# Side-chain changes in a minibinder against a DUF3942 domain-containing protein

The target is a DUF3942 domain-containing protein from Bacillaceae.

Target sequence: MDRKEIADKIRQSVIDKDKELIVDTIDKLKDSIARFYIHDVALKAKYPELSWKITTEPEGIKFNYKNTSLIVLLNQEDYKITVSKKTADDETVLDEIVANNGKLTCHDGEFNIDEVDDYLAKCFATLLD

Starting binder sequence: EPDYIFYVPSKPDEFRMASSEEVALQERKETAKELGIKLSEVKIVKATPEDVVPNTDPKIKGVKAVIKPDYVVIYYNGEAVKVPLKNQLKLNN

The predicted pose of the binder on its target:
Amino acid sequence: MDRKEIADKIRQSVIDKDKELIVDTIDKLKDSIARFYIHDVALKAKYPELSWKITTEPEGIKFNYKNTSLIVLLNQEDYKITVSKKTADDETVLDEIVANNGKLTCHDGEFNIDEVDDYLAKCFATLLD
Amino acid sequence: EPDYIFYVPSKPDEFRMASSEEVALQERKETAKELGIKLSEVKIVKATPEDVVPNTDPKIKGVKAVIKPDYVVIYYNGEAVKVPLKNQLKLNN
Repeated sequence: MDRKEIADKIRQSVIDKDKELIVDTIDKLKDSIARFYIHDVALKAKYPELSWKITTEPEGIKFNYKNTSLIVLLNQEDYKITVSKKTADDETVLDEIVANNGKLTCHDGEFNIDEVDDYLAKCFATLLD
Repeated sequence: EPDYIFYVPSKPDEFRMASSEEVALQERKETAKELGIKLSEVKIVKATPEDVVPNTDPKIKGVKAVIKPDYVVIYYNGEAVKVPLKNQLKLNN
């Protein structure tokens, strides 16, 4: 095995770990949003206009309140997670999450699961007052 | 307080919840249209807090729904919502 073959195998191992990291990340995002609905909303008077769903092609979750949706989808072709806000009239990308060399990055730099709080606020804060 | 769980026997991977009967009935219509199936194929069960149990199936990862003859179960990382099918909403469309 020559030096080029060794380098190619190392590169492929890093790529495979990045794909696994993204797959783990979409699962964590789905869990975080599902837990918010089940645990945090259930302790208050219910908002009758809430719903959510899990999708498989593309993999993701959609969380709805009134005319507004938080949409989180994994593109399995490029292993990129897109976070969107959709209203009746508009759809805006809030964030994009990718894995490079074992690091998750988003628009604000390094991605952390706590960003879900920001996504929820960007979608729904003005509707909850 | 009940939640409303949607399941489609012919498409067990499609799973939805709604917080009220009004939203559930609206989402049921949208689900049938989106999936290209008859409205009668979209079933709804009522879930209560007592339906939340520990997930004891080590093979189930992530957020997933499984349809059994007598109940539907939704798994989410160490917990599950297990609802008897007898708790279905009476729907006629």

All structures and binding effects described here are computed predictions, not experimental measurements.

## Binder strands 2, 6 and 7 and a neighbouring loop

The first variant carries M17T in binder strand 2. The starting design, which is the initial parent, cannot be placed reliably on the target, so the contacts of M17 are unknown. Predicted binding is weaker. The variant's placement is also uncertain, leaving no contacts to explain the result.

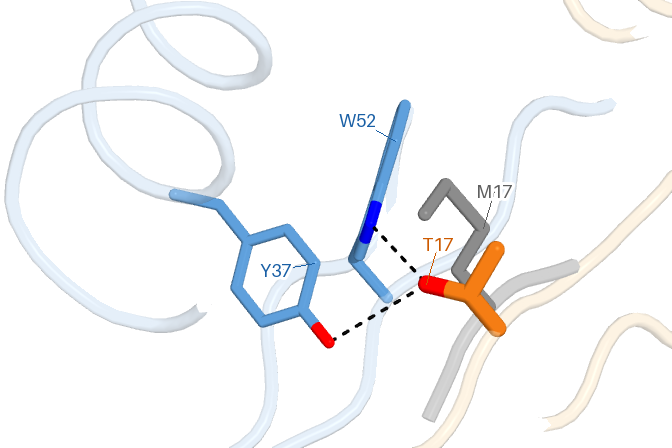
Binder change M17T near target Y37 and W52, with the old side chain in gray, the new one in orange and target residues in blue. In every panel, a dashed line is a polar contact in that particular model; a bond that most other predictions lack is treated as absent in the text.

S19V replaces a serine in the loop after binder strand 2, again without known contacts. Predicted affinity decreases. Valine removes a hydroxyl and adds a branched side chain, but with neither complex reliably modelled, the cause remains open.

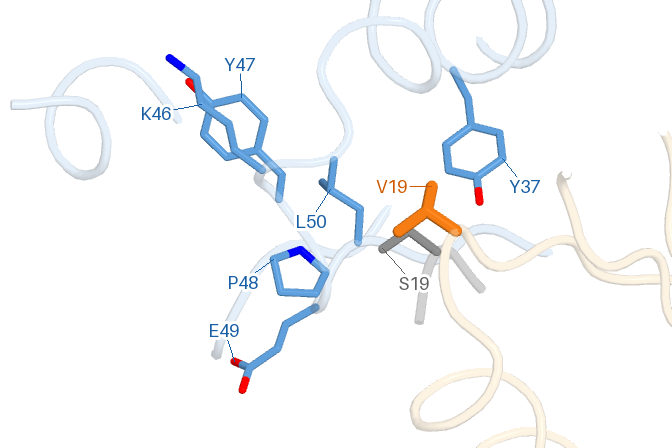
Binder change S19V with target Y37 and the stretch from K46 to L50.

Y76T exchanges a large aromatic residue in binder strand 6, whose partners are likewise undefined, for a small polar one. The modelled interface improves, and this variant becomes the parent. The binder now adopts a well-defined position, with T76 against R35 of a target helix. The tyrosine may have been too bulky to let that helix approach.

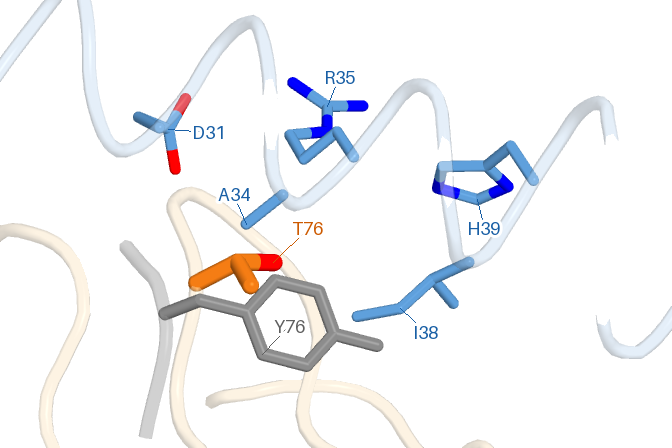
Binder change Y76T with target D31, A34, R35, I38 and H39.

M17Q returns to binder strand 2, where methionine now contacts target Y37 and W52 and shares a backbone hydrogen bond with W52. Predicted binding is essentially unchanged, and the parent is retained. Glutamine preserves these contacts and adds a hydrogen bond to W52, while binder D13 loses touch with target T56. A flexible side chain of similar length appears to be an adequate substitute.

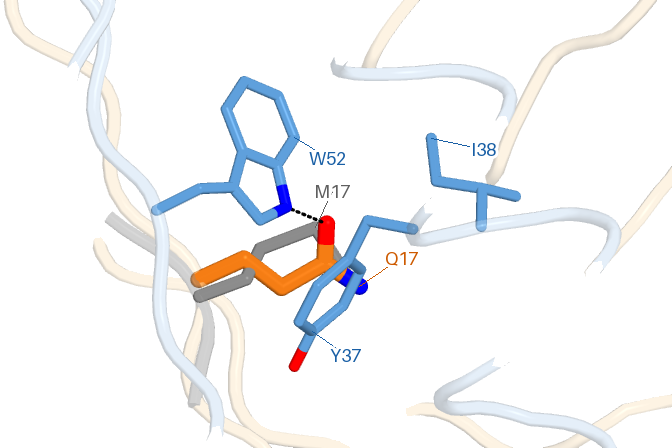
Binder change M17Q with target Y37, I38 and W52.

In binder strand 7, V81A trims a valine that rests on target I38. The modelled interface deteriorates, and the binder can no longer be placed with confidence. Alanine is probably too short to maintain this hydrophobic contact, and it may also support the strand less well.

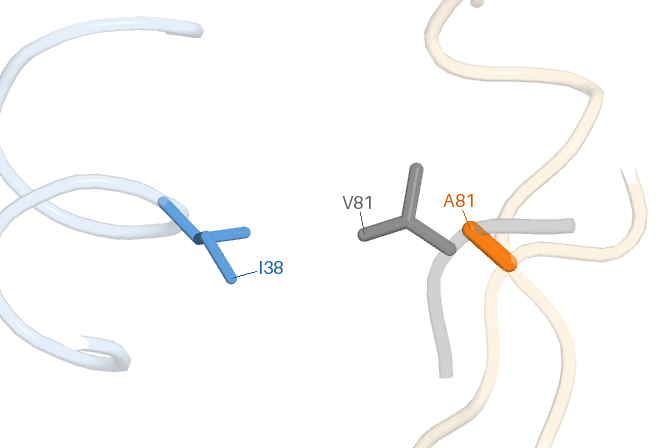
Binder change V81A with target I38.

R16V alters a residue in binder strand 2 that lies against target K53, where two positive charges sit close together. Predicted affinity stays about level, so the change is not kept. Valine still contacts K53; binder E14 gains a hydrogen bond to the backbone of target T56, and binder V63 loses contact with target A34. Removing the like charge seems insufficient by itself.

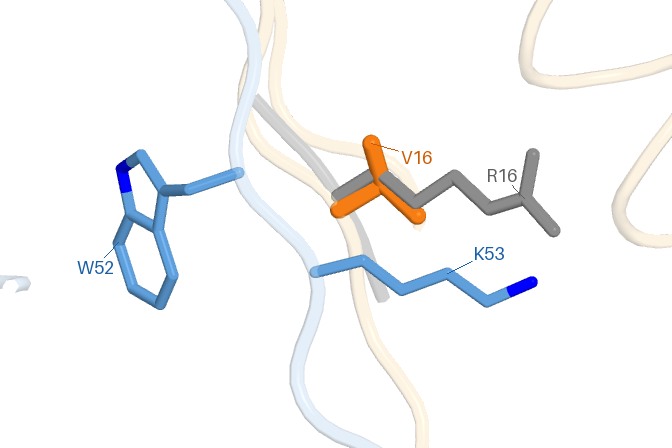
Binder change R16V with target W52 and K53.

## The helical face of the target

In binder strand 1, D3W replaces an aspartate that hydrogen-bonds to target Y37 and touches both Y37 and L43. Predicted binding is much stronger, and D3W joins Y76T in the parent. The tryptophan lies against target Y37 and K44. Binder M17 now reaches target I38, and binder S19 gains a hydrogen bond to target Y37 and a contact with K44, although a few contacts elsewhere are lost. A broad aromatic ring probably suits this partly hydrophobic patch better than a carboxylate does, and it may help seat the neighbouring strand.

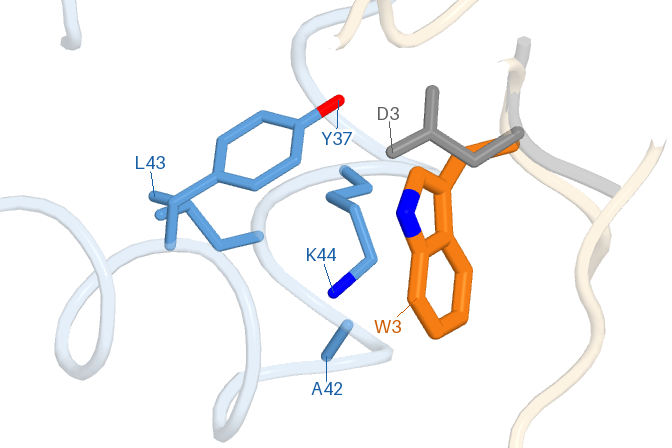
Binder change D3W with target Y37, A42, L43 and K44.

V63Q changes a binder loop residue that sits between the target's helix (K30, D31 and A34) and strand (W52 and I54). Predicted affinity decreases sharply, and the variant has no dependable binding position. The likely reason is that a compact nonpolar side chain fits this pocket, whereas glutamine needs more room and would bury a polar amide.

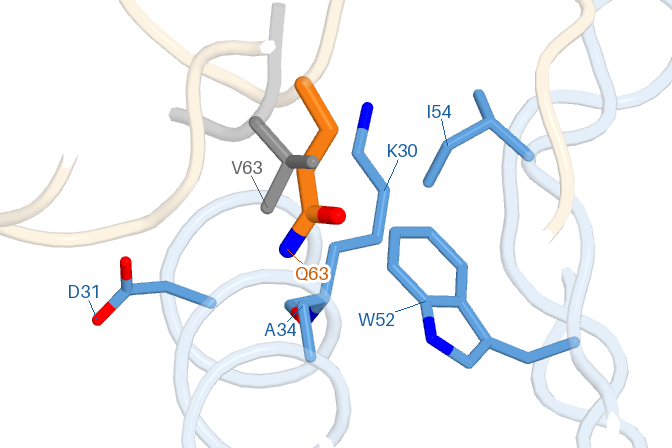
Binder change V63Q, overlaid on the parent's pose, with target K30, D31, A34, W52 and I54.

E79L replaces a glutamate in binder strand 7 that forms a salt bridge with target R35 and both touches and hydrogen-bonds to target H39. The modelled interface deteriorates markedly. Leucine contacts target I38 instead, and this nonpolar contact apparently cannot make up for leaving the polar side of the helix unpartnered.

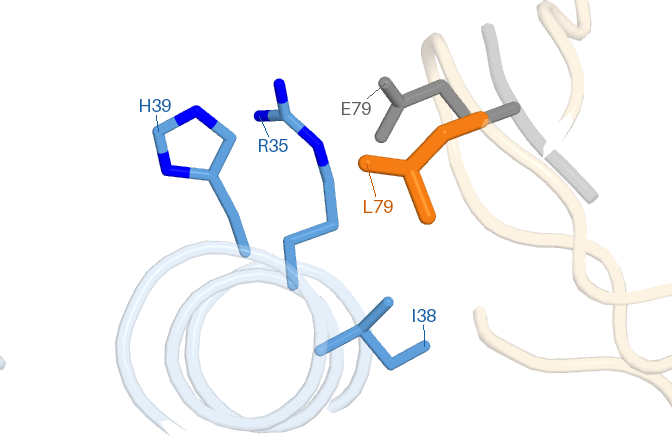
Binder change E79L with target R35, I38 and H39.

G62H adds a side chain at a binder loop position that only grazes target D27. Predicted binding is weaker. Histidine makes fuller contact with D27, while contacts shift around binder W3, S19 and P49. These shifts offer no clear explanation, though glycine may allow a loop shape that suits the adjacent binder V63.

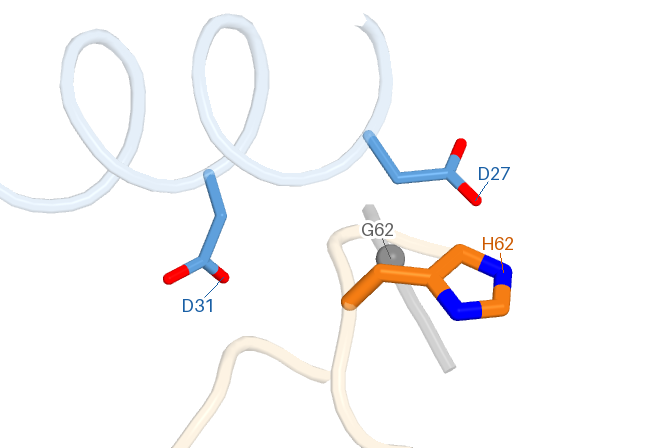
Binder change G62H with target D27 and D31.

## The paired strands and the polar margins

R16G removes the side chain of the binder arginine that lies against the like-charged target K53. Predicted affinity increases, and the change is carried forward with Y76T and D3W. Glycine only brushes target W52 and K53, but binder F6 now reaches K53, and binder W3 trades target K44 for A42 and L43. Because valine also removed the charge in an earlier parent without benefit, the gain more plausibly comes from the space that glycine opens.

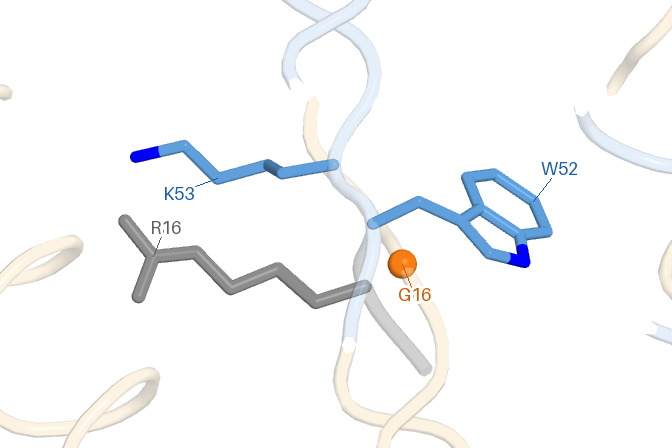
Binder change R16G with target W52 and K53.

E79Y revisits the binder glutamate, which in this parent touches and hydrogen-bonds to target H39 but has no salt bridge to R35. The modelled interface is about as good as before, and glutamate is retained. Tyrosine stays against H39 without the hydrogen bond. Since leucine lost H39 altogether, contact with this histidine may matter more than a negative charge, although the two variants have different parents.

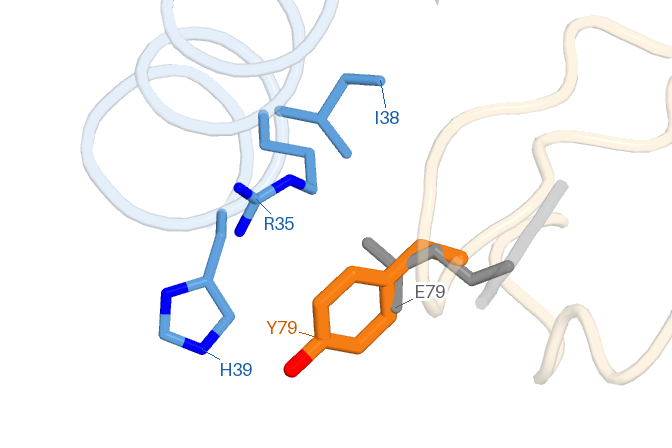
Binder change E79Y with target R35, I38 and H39.

In binder strand 2, F15R replaces a phenylalanine that lies on target W52 and I54 and pairs with the I54 backbone. Predicted affinity decreases. Arginine keeps both interactions with I54 but loses W52, and binder W3 moves from target Y37, A42 and L43 to K44. A charged side chain is probably a poor match for the hydrophobic surface that the ring covers.

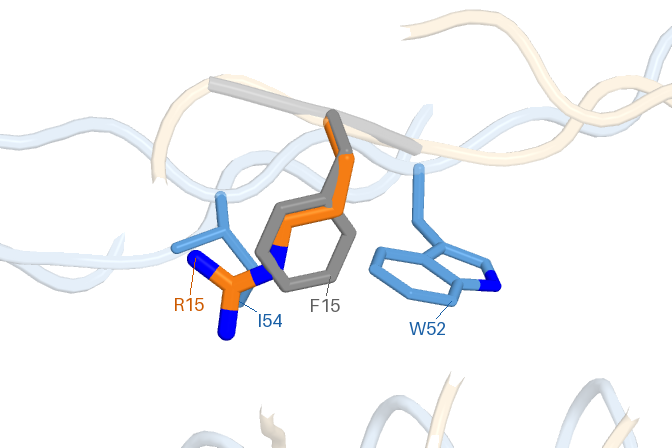
Binder change F15R with target W52 and I54.

E14Y alters a binder loop residue that hydrogen-bonds to both the side chain and the backbone of target T56. There is little difference in predicted binding, and the parent stands. Tyrosine keeps the bond to the side chain and leans on T56 in place of the backbone bond, while binder E27 gains a salt bridge to target K53. The gains and the loss may roughly cancel.

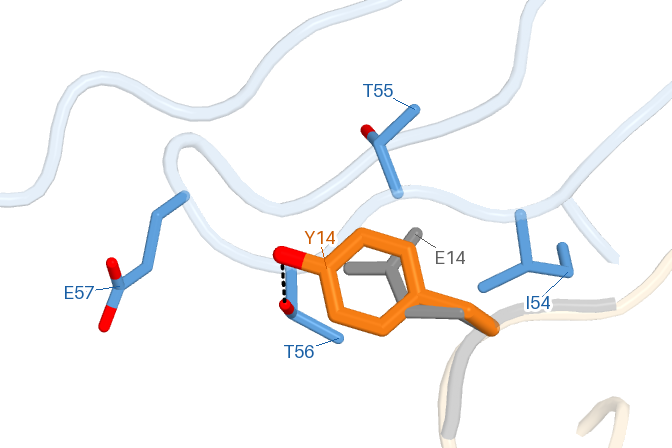
Binder change E14Y with target I54, T55, T56 and E57.

G16Y places an aromatic ring where the binder glycine makes only marginal contact with target W52 and K53. Predicted binding is far weaker. Tyrosine contacts K53, but binder F6 loses that residue, binder W3 loses target Y37, and binder S19 loses its hydrogen bond to the backbone of target L50. Together with the other variants here, this suggests that arginine and valine can be accommodated, a rigid ring crowds the interface, and glycine allows the best fit.

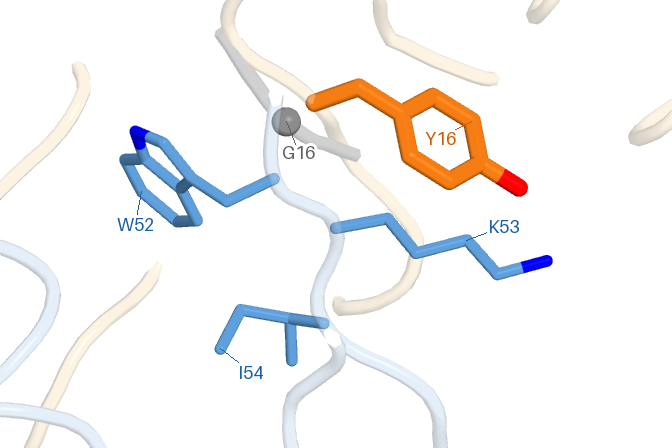
Binder change G16Y with target W52, K53 and I54.

M17V shortens the binder methionine that now spans target Y37, I38 and W52. The modelled interface deteriorates. Valine retains Y37, W52 and the backbone pairing but does not reach I38, and binder S19 loses its side-chain hydrogen bond to target Y37 while gaining others to the nearby target loop. As threonine was also unfavourable and glutamine neutral, this position seems to prefer a long side chain without branching near the backbone.

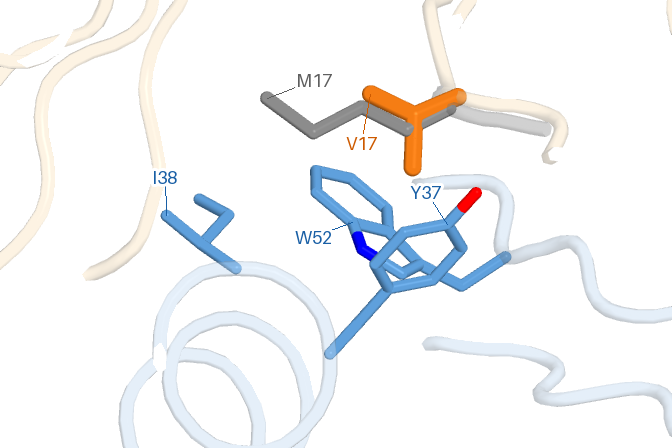
Binder change M17V with target Y37, I38 and W52.

In binder helix 1, E34W replaces a glutamate that forms a salt bridge with target K53. Predicted affinity is largely unaffected, and the change is not adopted. Tryptophan only skims target E57, and binder W3 loses contact with target Y37. The salt bridge appears to contribute little, as is common for ion pairs near solvent.

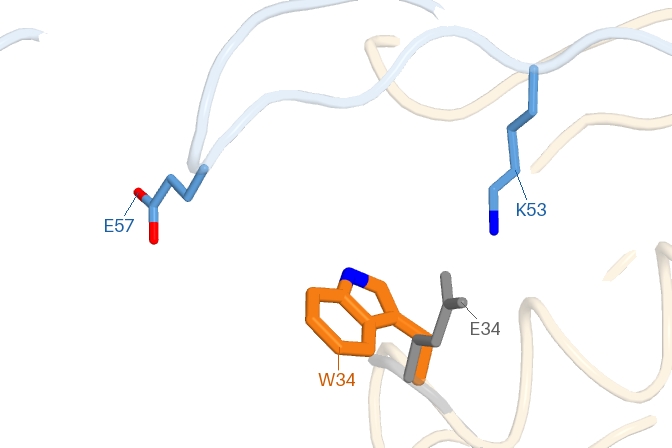
Binder change E34W with target K53 and E57.

## The interface as a whole

The best design combines D3W, R16G and Y76T. Its predicted binding is much stronger than that of the starting design, and its interface is modelled with confidence.

Final binder sequence: EPWYIFYVPSKPDEFGMASSEEVALQERKETAKELGIKLSEVKIVKATPEDVVPNTDPKIKGVKAVIKPDYVVIYTNGEAVKVPLKNQLKLNN

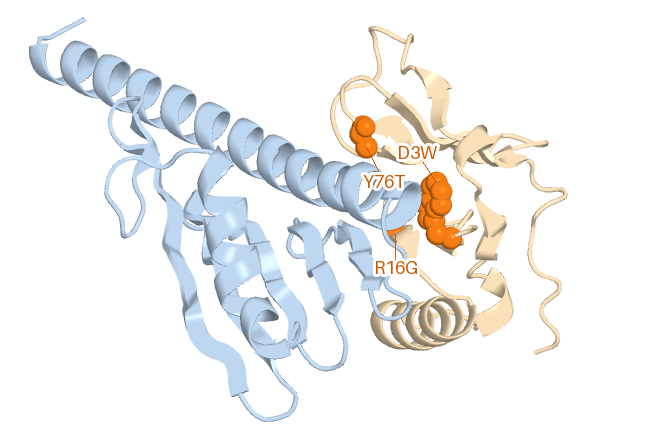
The final complex, with the target in pale blue, the binder in pale orange and the side chains that differ from the start as orange spheres.

The predictions favor a binder that pairs with the target's strand and covers the nonpolar surface between that strand and the adjacent helix. Binder F15 and M17 do both, bonding to the backbones of target I54 and W52. An aromatic ring suits position 15, a long flexible side chain suits position 17, and glycine is preferred between them. Binder S19 extends the hydrogen bonding to target Y37 and the segment from K46 to L50.

Along the target's helical face, the models favor tryptophan at binder position 3, compact hydrophobic valines at 63 and 81, a small residue such as threonine at 76, and a side chain at 79 that stays in contact with target H39, as glutamate and tyrosine do. Binder positions 14 and 34 each tolerate an aromatic replacement.

The binder substitutions to avoid, according to the predictions, are bulky rings at 16, 62 or 76, arginine at 15, short branched residues at 17 or 19, a longer polar residue at 63, leucine at 79 and truncation at 81.